The binder covers a patch of loops and short strands on a copper-binding protein from Alphaproteobacteria, along with part of a leucine-rich helix near its N-terminus. This surface mixes aromatic rings and prolines with threonines and acidic side chains.

Target sequence: MQRLTRREVSALLGAGLLAPLAAQARAADAKDTRDASSEDHNAQTHVIDIRRATFEPGTLTIKAGDHITWVNHDIAPHTATEMEGEWDTGALKRGETGTLTFDTEGTHAYYCVFHPHMTGKIIVTA

Starting design, an 83-residue helical minibinder: QPLEDMSRAEFRRYMERQFRRYGPLARRFRRSGDPEKRQAGRFFLNFMGYYARFPDIFYEAARTDPAFRENVFAMLERLDALQ

This is the structural model for those sequences.
């Protein structure tokens, strides 16, 4: 029962972080929408573990419509942030997760904002 | 003063100084035809936007994470090098 505060809106639009429309995966319920469009694929959820400042796996291939959950096992905070700012998990503290849905074919390079040499890649296929 | 020794207020002032110093350059770089400048500008602006949203996490990282501290300096040095 609550309203978004002005602070929450400002944080989403803060200077320098530009992932306005692509990053906010909703809890995807693909029950009826995906079954009709894919004869041999139901949307899958893949896991990327973050350990020792590394995305595991570093390269992940998925099908369009699939979901990815990042899980941070490090004490240090991490993000998964697409190189051009198209999507972002937000900051993940130890034990926190972030889930995004990838609907469009393509390749996404991403990194951690806290640790920019920490990189990964998502390949989305048909 | 090393980042790990700053109070929260000192760290906030340090981060605000870096944004004032490099913010205009990073915005110009983001619009550049040079892909290295665009990346450096975007990385800086993303970093500062995250700081604005999550200042406590950044402060704790400055105290406890040597790799984070090195990355802060490397980011600023790259902006200077590309200028």
């Amino acid at each position: 029962m609550q309203r978004l505060t002005r602070r929450e809106v400002s944080a989403l639009l803060g200077a320098g972080l530009l992932a306005p429309l692509a990053a906010q995966a909703r809890a995807a319920d693909a029950k009826d929408t995906r079954d009709a469009s894919s004869e041999d694929h139901n949307a899958q959820t893949h896991v990327i573990d973050i350990r020792r400042a590394t995305f595991e796996p570093g390269t992940l291939t998925i099908k369009a419509g699939d979901h990815i959950t990042w899980v941070n096992h490090d004490i240090a905070p991490h993000t998964a942030t697409e190189m051009e700012g198209e999507w972002d998990t937000g900051a993940l503290k130890r034990g926190e997760t972030g889930t995004l849905t990838f609907d469009t074919e393509g390749t996404h390079a991403y990194y951690c904002v806290f640790h920019p040499h920490m990189t990964g890649k998502i390949i989305v296929t048909a | 003063q090393p980042l790990e020794d700053m109070s929260r207020a000192e760290f906030r002032r340090y981060m605000e100084r870096q944004f004032r110093r490099y913010g205009p350059l990073a915005r110009r770089f983001r619009r550049s035809g040079d892909p290295e400048k665009r990346q450096a500008g975007r990385f800086f602006l993303n970093f500062m936007g995250y700081y604005a949203r999550f200042p406590d996490i950044f402060y704790e990282a400055a105290r406890t994470d040597p790799a984070f501290r090195e990355n802060v300096f490397a980011m600023l040095e790259r902006l200077d090098a590309l200028q």

All structures here are computer models, and all effects on binding are predicted from them rather than measured. Each candidate carries mutations to the template, the best binder design so far.

What happens with aspartate in place of Phe54 and tyrosine in place of Phe58?

Prediction: The candidate ranks lower. Loop residue 54 loses its contact with the target's Ala91, while Tyr58 in helix 3 still meets the target's Phe114, and the binder shifts. A charge may suit that nonpolar contact poorly, though neither mutation is tested alone.

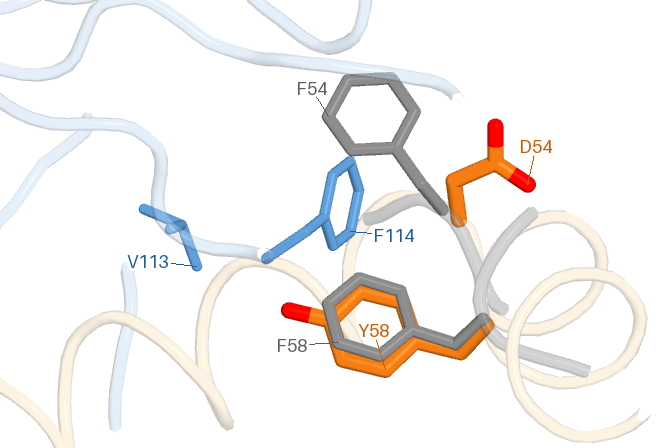
Asp54 and Tyr58 near the target's Val113 and Phe114, with the old binder overlaid on the new pose (old side chains gray, new orange, target blue). Only one of the repeated predictions is pictured each time, with dashes for its possible hydrogen bonds; the text counts only contacts that most of the models share.

What about glutamate in place of Pro24 and valine in place of Ile57?

Prediction: This is expected to be a stronger binder and becomes the template. Val57 in helix 3 keeps isoleucine's contacts with the target's Pro77, Lys93 and Phe114, and the binder gains packing elsewhere against the target's Leu12, Gly90 and Phe114. Position 24 has no lasting contact either way, but removing proline may steady helix 1.

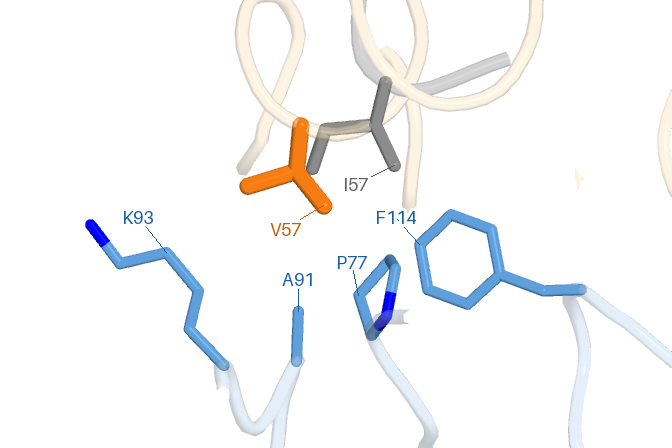
Valine replacing Ile57 beside the target's Pro77, Ala91, Lys93 and Phe114.

How does tyrosine in place of Phe43 fare?

Prediction: The mutation is predicted to be neutral, so the template stays. Both rings reach from helix 2 to the target's Tyr111 and Pro116. As the pose shifts, tyrosine gains a hydrogen bond to the target's Val113 backbone but loses contact with its Met83, perhaps an even trade.

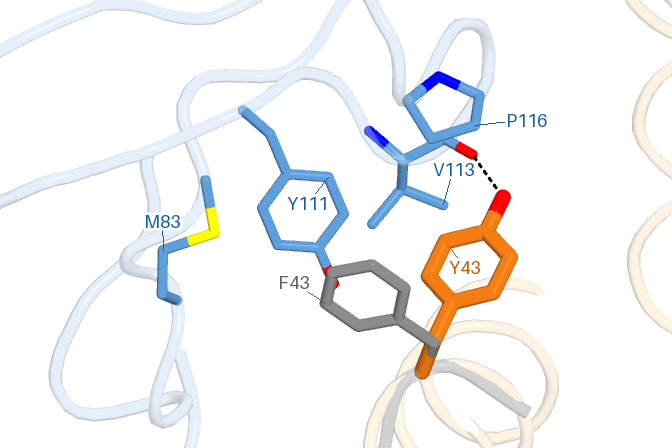
Tyrosine replacing Phe43 among the target's Met83, Tyr111, Val113 and Pro116.

What follows from isoleucine in place of Arg20 and valine in place of Leu45?

Prediction: The pair ranks higher and is carried forward. Arg20 only grazes the target's Gln2 and Arg3, Leu45 rests against its Leu17, and neither replacement makes a consistent contact here. Less positive charge near that arginine might help, but the contacts offer no clear explanation.

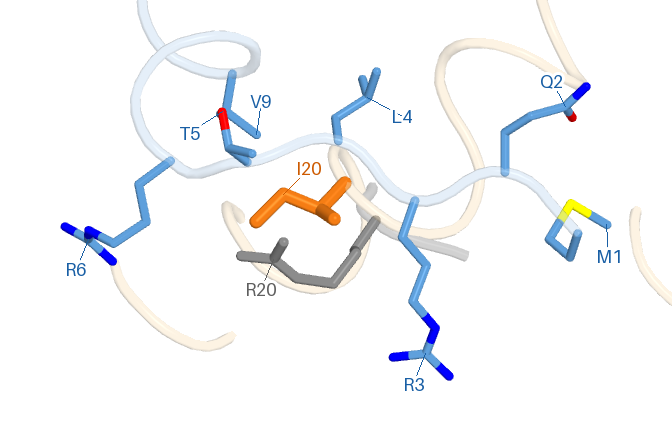
Isoleucine replacing Arg20 near the target's Gln2, Arg3 and Leu4.

And leucine in place of Phe19, with tryptophan in place of Arg30?

Prediction: This candidate comes out behind. In helix 1, Leu19 keeps contact with the target's Leu13 and adds its Val9 and Leu12, but Trp30 gives up a salt bridge to the target's Glu84. The lost charge pairing may outweigh the extra packing.

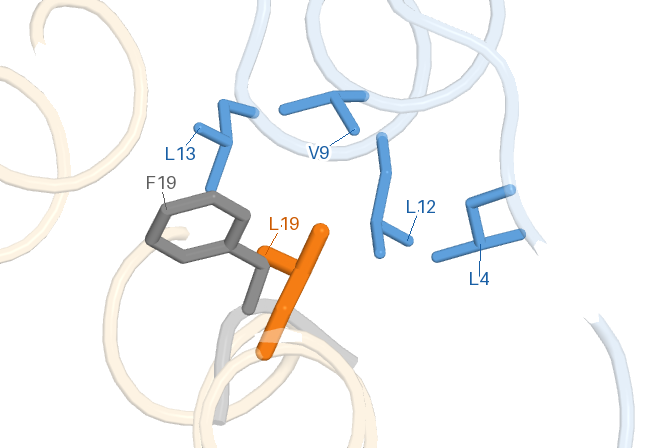
Leucine replacing Phe19 beside the target's Val9, Leu12 and Leu13.

What do arginine in place of Phe43 and aspartate in place of Asn71 do?

Prediction: Together they are predicted to be strongly deleterious. Arg43 loses the target's Pro116, and Asp71 in helix 4 loses the hydrogen bond to the target's Phe114 backbone, plausibly because its side chain has no hydrogen to donate. The binder shifts, and its Asn46 and Tyr50 also lose hydrogen bonds.

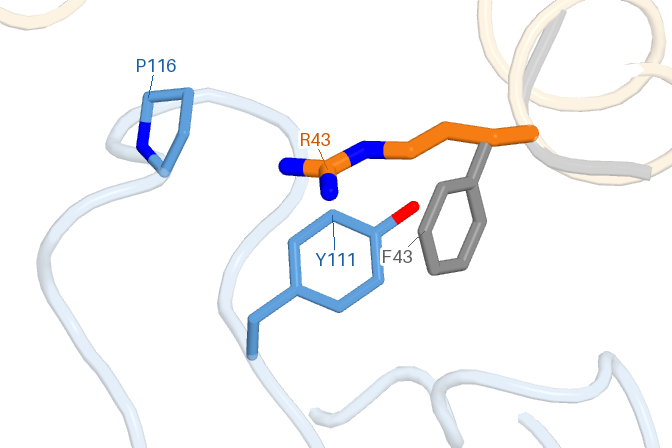
Arginine replacing Phe43 near the target's Tyr111 and Pro116, with the old binder overlaid on the new pose.

How about glutamate in place of Arg12 and phenylalanine in place of Asn46?

Prediction: The candidate ranks far lower and cannot be placed reliably on the target. In the template, Arg12 lies near the target's like-charged Arg6, and Asn46 in helix 2 hydrogen-bonds to the target's Tyr111 and Met83 backbone. A bulky ring may not fit that polar site, though Glu12 could also be responsible.

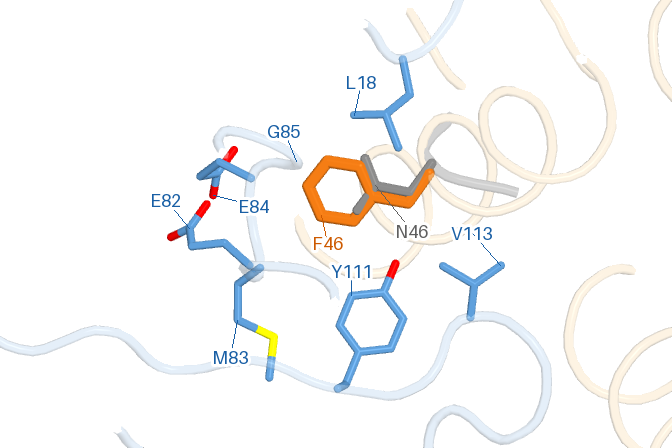
Phenylalanine replacing Asn46, overlaid on the earlier pose near the target's Met83 and Tyr111.

What comes of isoleucine in place of Gly49 and tryptophan in place of Asn71?

Prediction: A weaker binder is expected. Ile49 settles against the target's Leu17, which glycine only brushes. Trp71 keeps contact with the target's Pro116 but forfeits the hydrogen bond to its Phe114 backbone. That loss, with others in the shifted pose, may explain the drop.

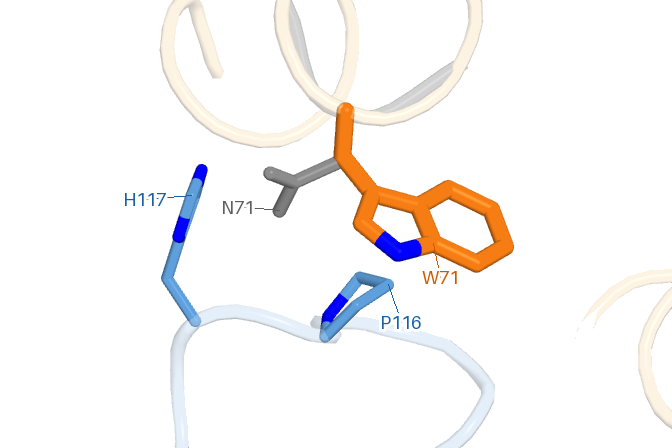
Tryptophan replacing Asn71 near the target's Pro116 and His117, with the old binder overlaid on the new pose.

What if there is arginine in place of both Met48 and Ala61?

Prediction: The design comes out far behind. Arg48 loses methionine's faint contact with the target's helix. Where Ala61 touches the target's Pro77, arginine instead meets its Phe114 and His115 and adds a backbone hydrogen bond. The binder sits differently, however, suggesting that the original arrangement cannot accommodate these long, charged side chains together.

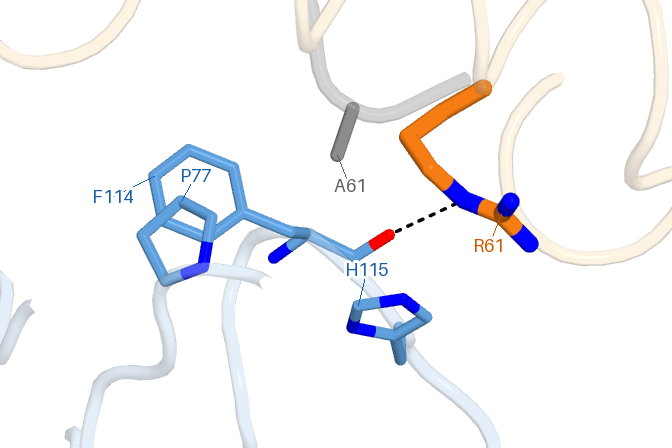
Arginine replacing Ala61 near the target's Pro77, Phe114 and His115.

What does methionine in place of Tyr50 do?

Prediction: It is predicted to be beneficial and joins the template. From helix 2, Met50 preserves packing against the target's Thr79, Asp88, Gly90 and Val113 while shedding tyrosine's hydrogen bonds, and the binder's Asn46 now touches the target's Thr81. A flexible, nonpolar side chain may fit this surface better than a rigid ring.

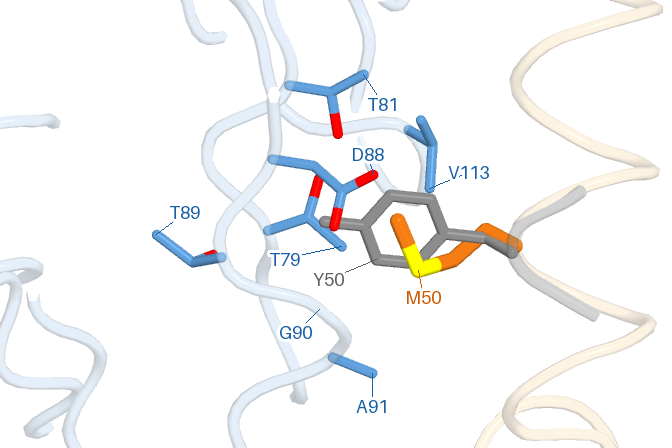
Methionine replacing Tyr50 among the target's Thr79, Thr81, Asp88, Gly90 and Val113.

Where do aspartate in place of Phe19 and arginine in place of Glu24 lead?

Prediction: The candidate ranks about level and is not kept. Asp19 abandons phenylalanine's packing against the target's Val9, Leu12 and Leu13, while position 24 remains out of steady contact. This grip on the target's helix appears dispensable.

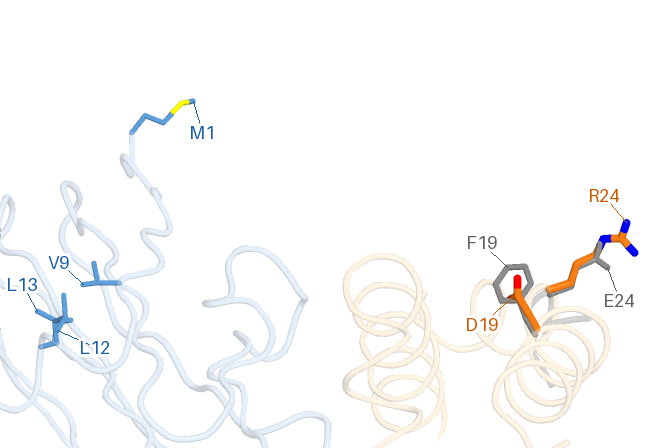
Aspartate replacing Phe19 and arginine replacing Glu24, with the target's Val9, Leu12 and Leu13.

How do tyrosine in place of Arg42 and isoleucine in place of Asp65 fare?

Prediction: This is expected to be a much weaker binder, with no dependable pose. The template's Arg42 in helix 2 forms a salt bridge with the target's Glu84, and its loop residue Asp65 hydrogen-bonds to the target's His115. Either or both of these polar links may help orient the binder.

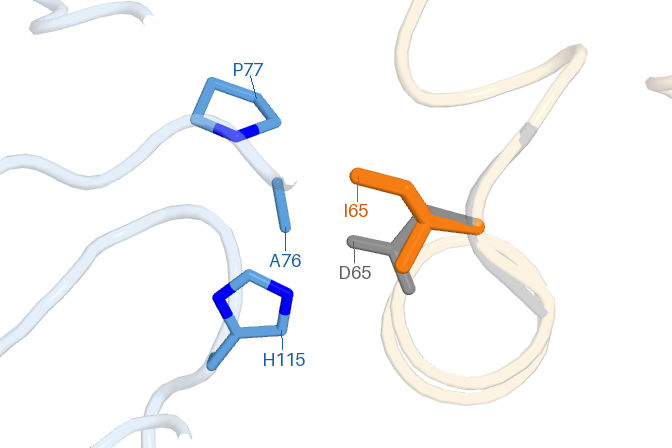
Isoleucine replacing Asp65, overlaid on the earlier pose near the target's Ala76, Pro77 and His115.

What about arginine in place of Glu24 alone?

Prediction: The mutation is predicted to be neutral, leaving the template unchanged. Neither side chain holds on to the target, which probably explains why reversing the charge matters little.

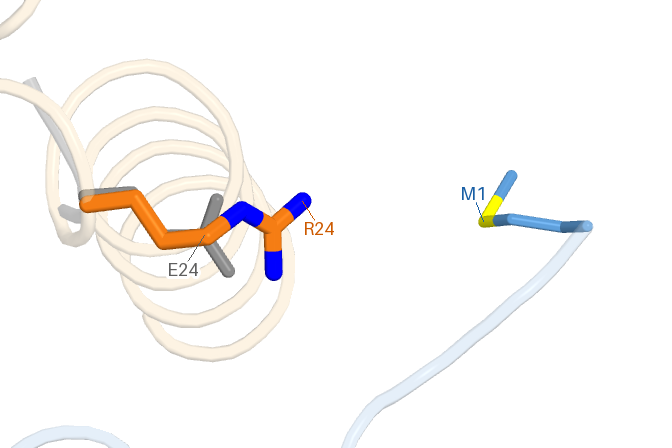
Arginine replacing Glu24, with the target's Met1.

And phenylalanine in place of Glu24, with valine in place of Asn46?

Prediction: The pair comes out roughly even and is set aside. Phe24 also lacks a lasting contact. Val46 loses asparagine's hydrogen bonds, while the binder's Phe47 gains packing against the target's Val113. Those bonds seem replaceable, at least with a compact side chain at 46.

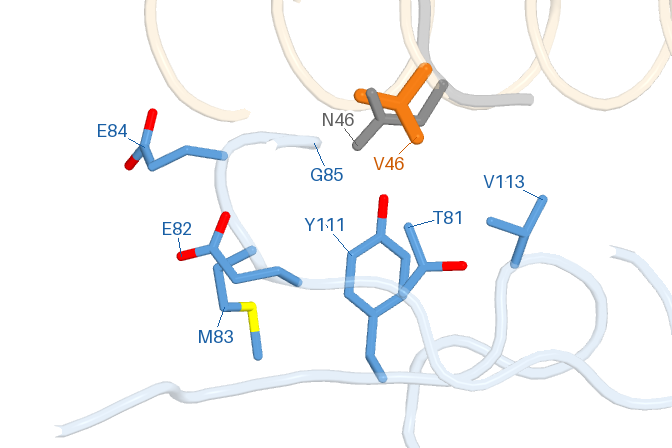
Valine replacing Asn46 near the target's Thr81, Met83, Tyr111 and Val113.

What results from serine in place of Asn46 and valine in place of Met50?

Prediction: This candidate ranks far lower. Ser46 loses the same hydrogen bonds, and Val50 retains the target's Val113 but no longer reaches its Thr79, Asp88 or Gly90. Since valine is tolerated at 46, shortening residue 50 is the likelier cause, though it is not isolated.

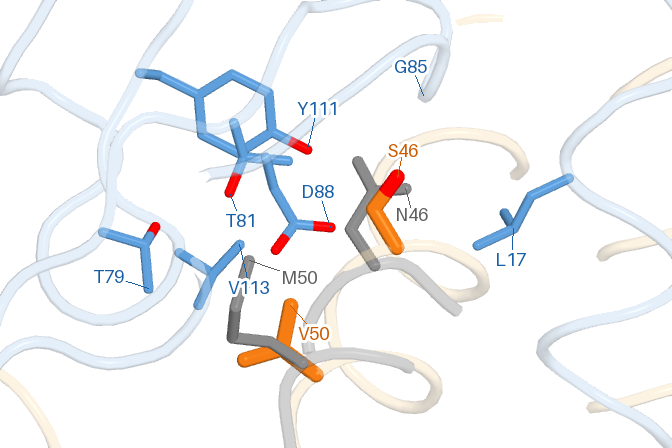
Serine replacing Asn46 and valine replacing Met50 near the target's Thr79, Asp88, Tyr111 and Val113.

What changes with alanine in place of Gly49 and isoleucine in place of Val57?

Prediction: Binding is expected to be similar, and the template stands. Ala49 turns a glancing contact with the target's Leu17 into packing, and Ile57 meets the same target residues as valine. Both sites seem to have room for an extra carbon.

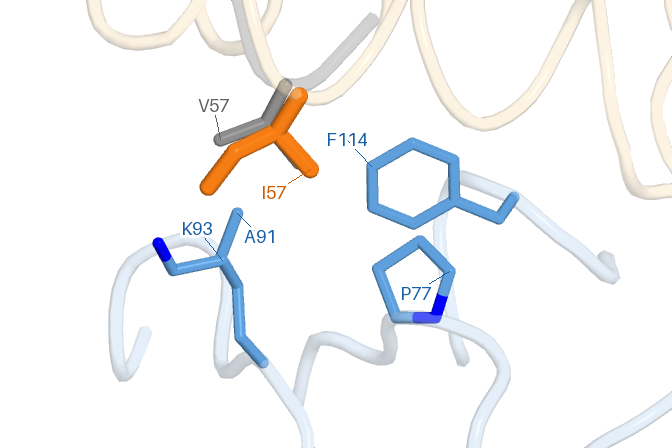
Isoleucine replacing Val57 beside the target's Pro77, Ala91, Lys93 and Phe114.

What happens with methionine in place of Gly49 and leucine in place of Asn71?

Prediction: The combination is predicted to be strongly deleterious, and no trustworthy pose emerges. Leucine is close to asparagine in size, but its side chain cannot hydrogen-bond to the target's Phe114 backbone. Methionine might also crowd the target's Leu13 and Leu17, which glycine just skims.

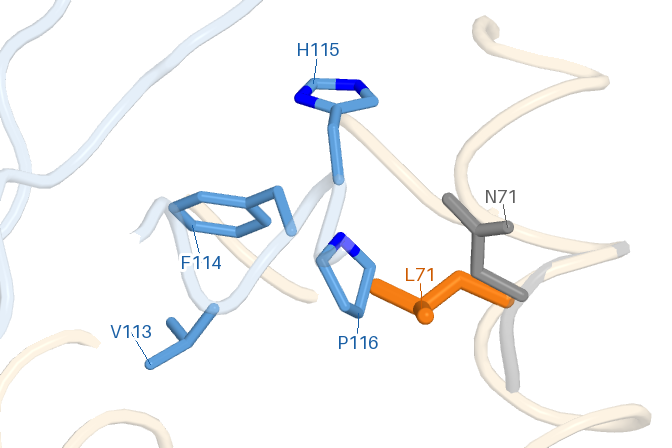
Leucine replacing Asn71, overlaid on the earlier pose near the target's Phe114, His115 and Pro116.

The best design overall carries Ile20, Glu24, Val45, Met50 and Val57. It ranks far higher than the start, and its interface, where Ile20 now touches the target's Leu4, is modelled with confidence.

Final sequence: QPLEDMSRAEFRRYMERQFIRYGELARRFRRSGDPEKRQAGRFFVNFMGMYARFPDVFYEAARTDPAFRENVFAMLERLDALQ

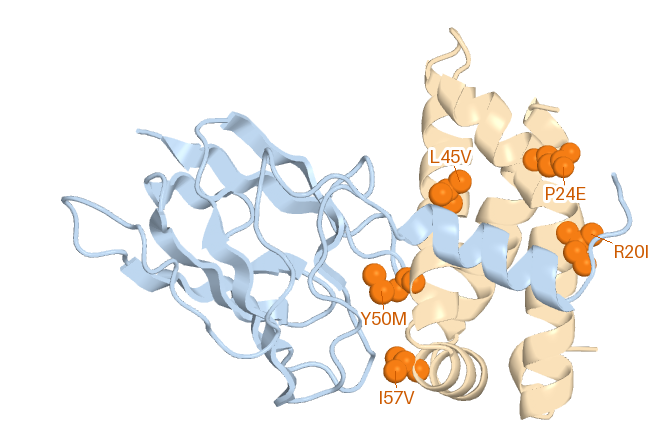
The final complex, with the target pale blue, the binder pale orange and mutated side chains as orange spheres.

Against this target, the predictions favor nonpolar packing flanked by polar links. At binder position 50, methionine is preferred to tyrosine for spanning the target's Thr79, Asp88, Gly90 and Val113. Around the target's Phe114, the binder uses valine or isoleucine at 57, a small Ala61, and the rings of Phe58 and Phe68. Either phenylalanine or tyrosine at 43 covers the target's Tyr111 and Pro116.

The favored polar links run from the binder's Asn71, Arg42 and Asp65 to the target's Phe114 backbone, Glu84 and His115, respectively. Every candidate replacing one of these binder residues ranks lower, although always with a second mutation present. With the same caveat, the predictions argue against a bulky ring at 46, a short side chain at 50, tryptophan in place of Arg30, and new charges at 43, 48, 54 or 61.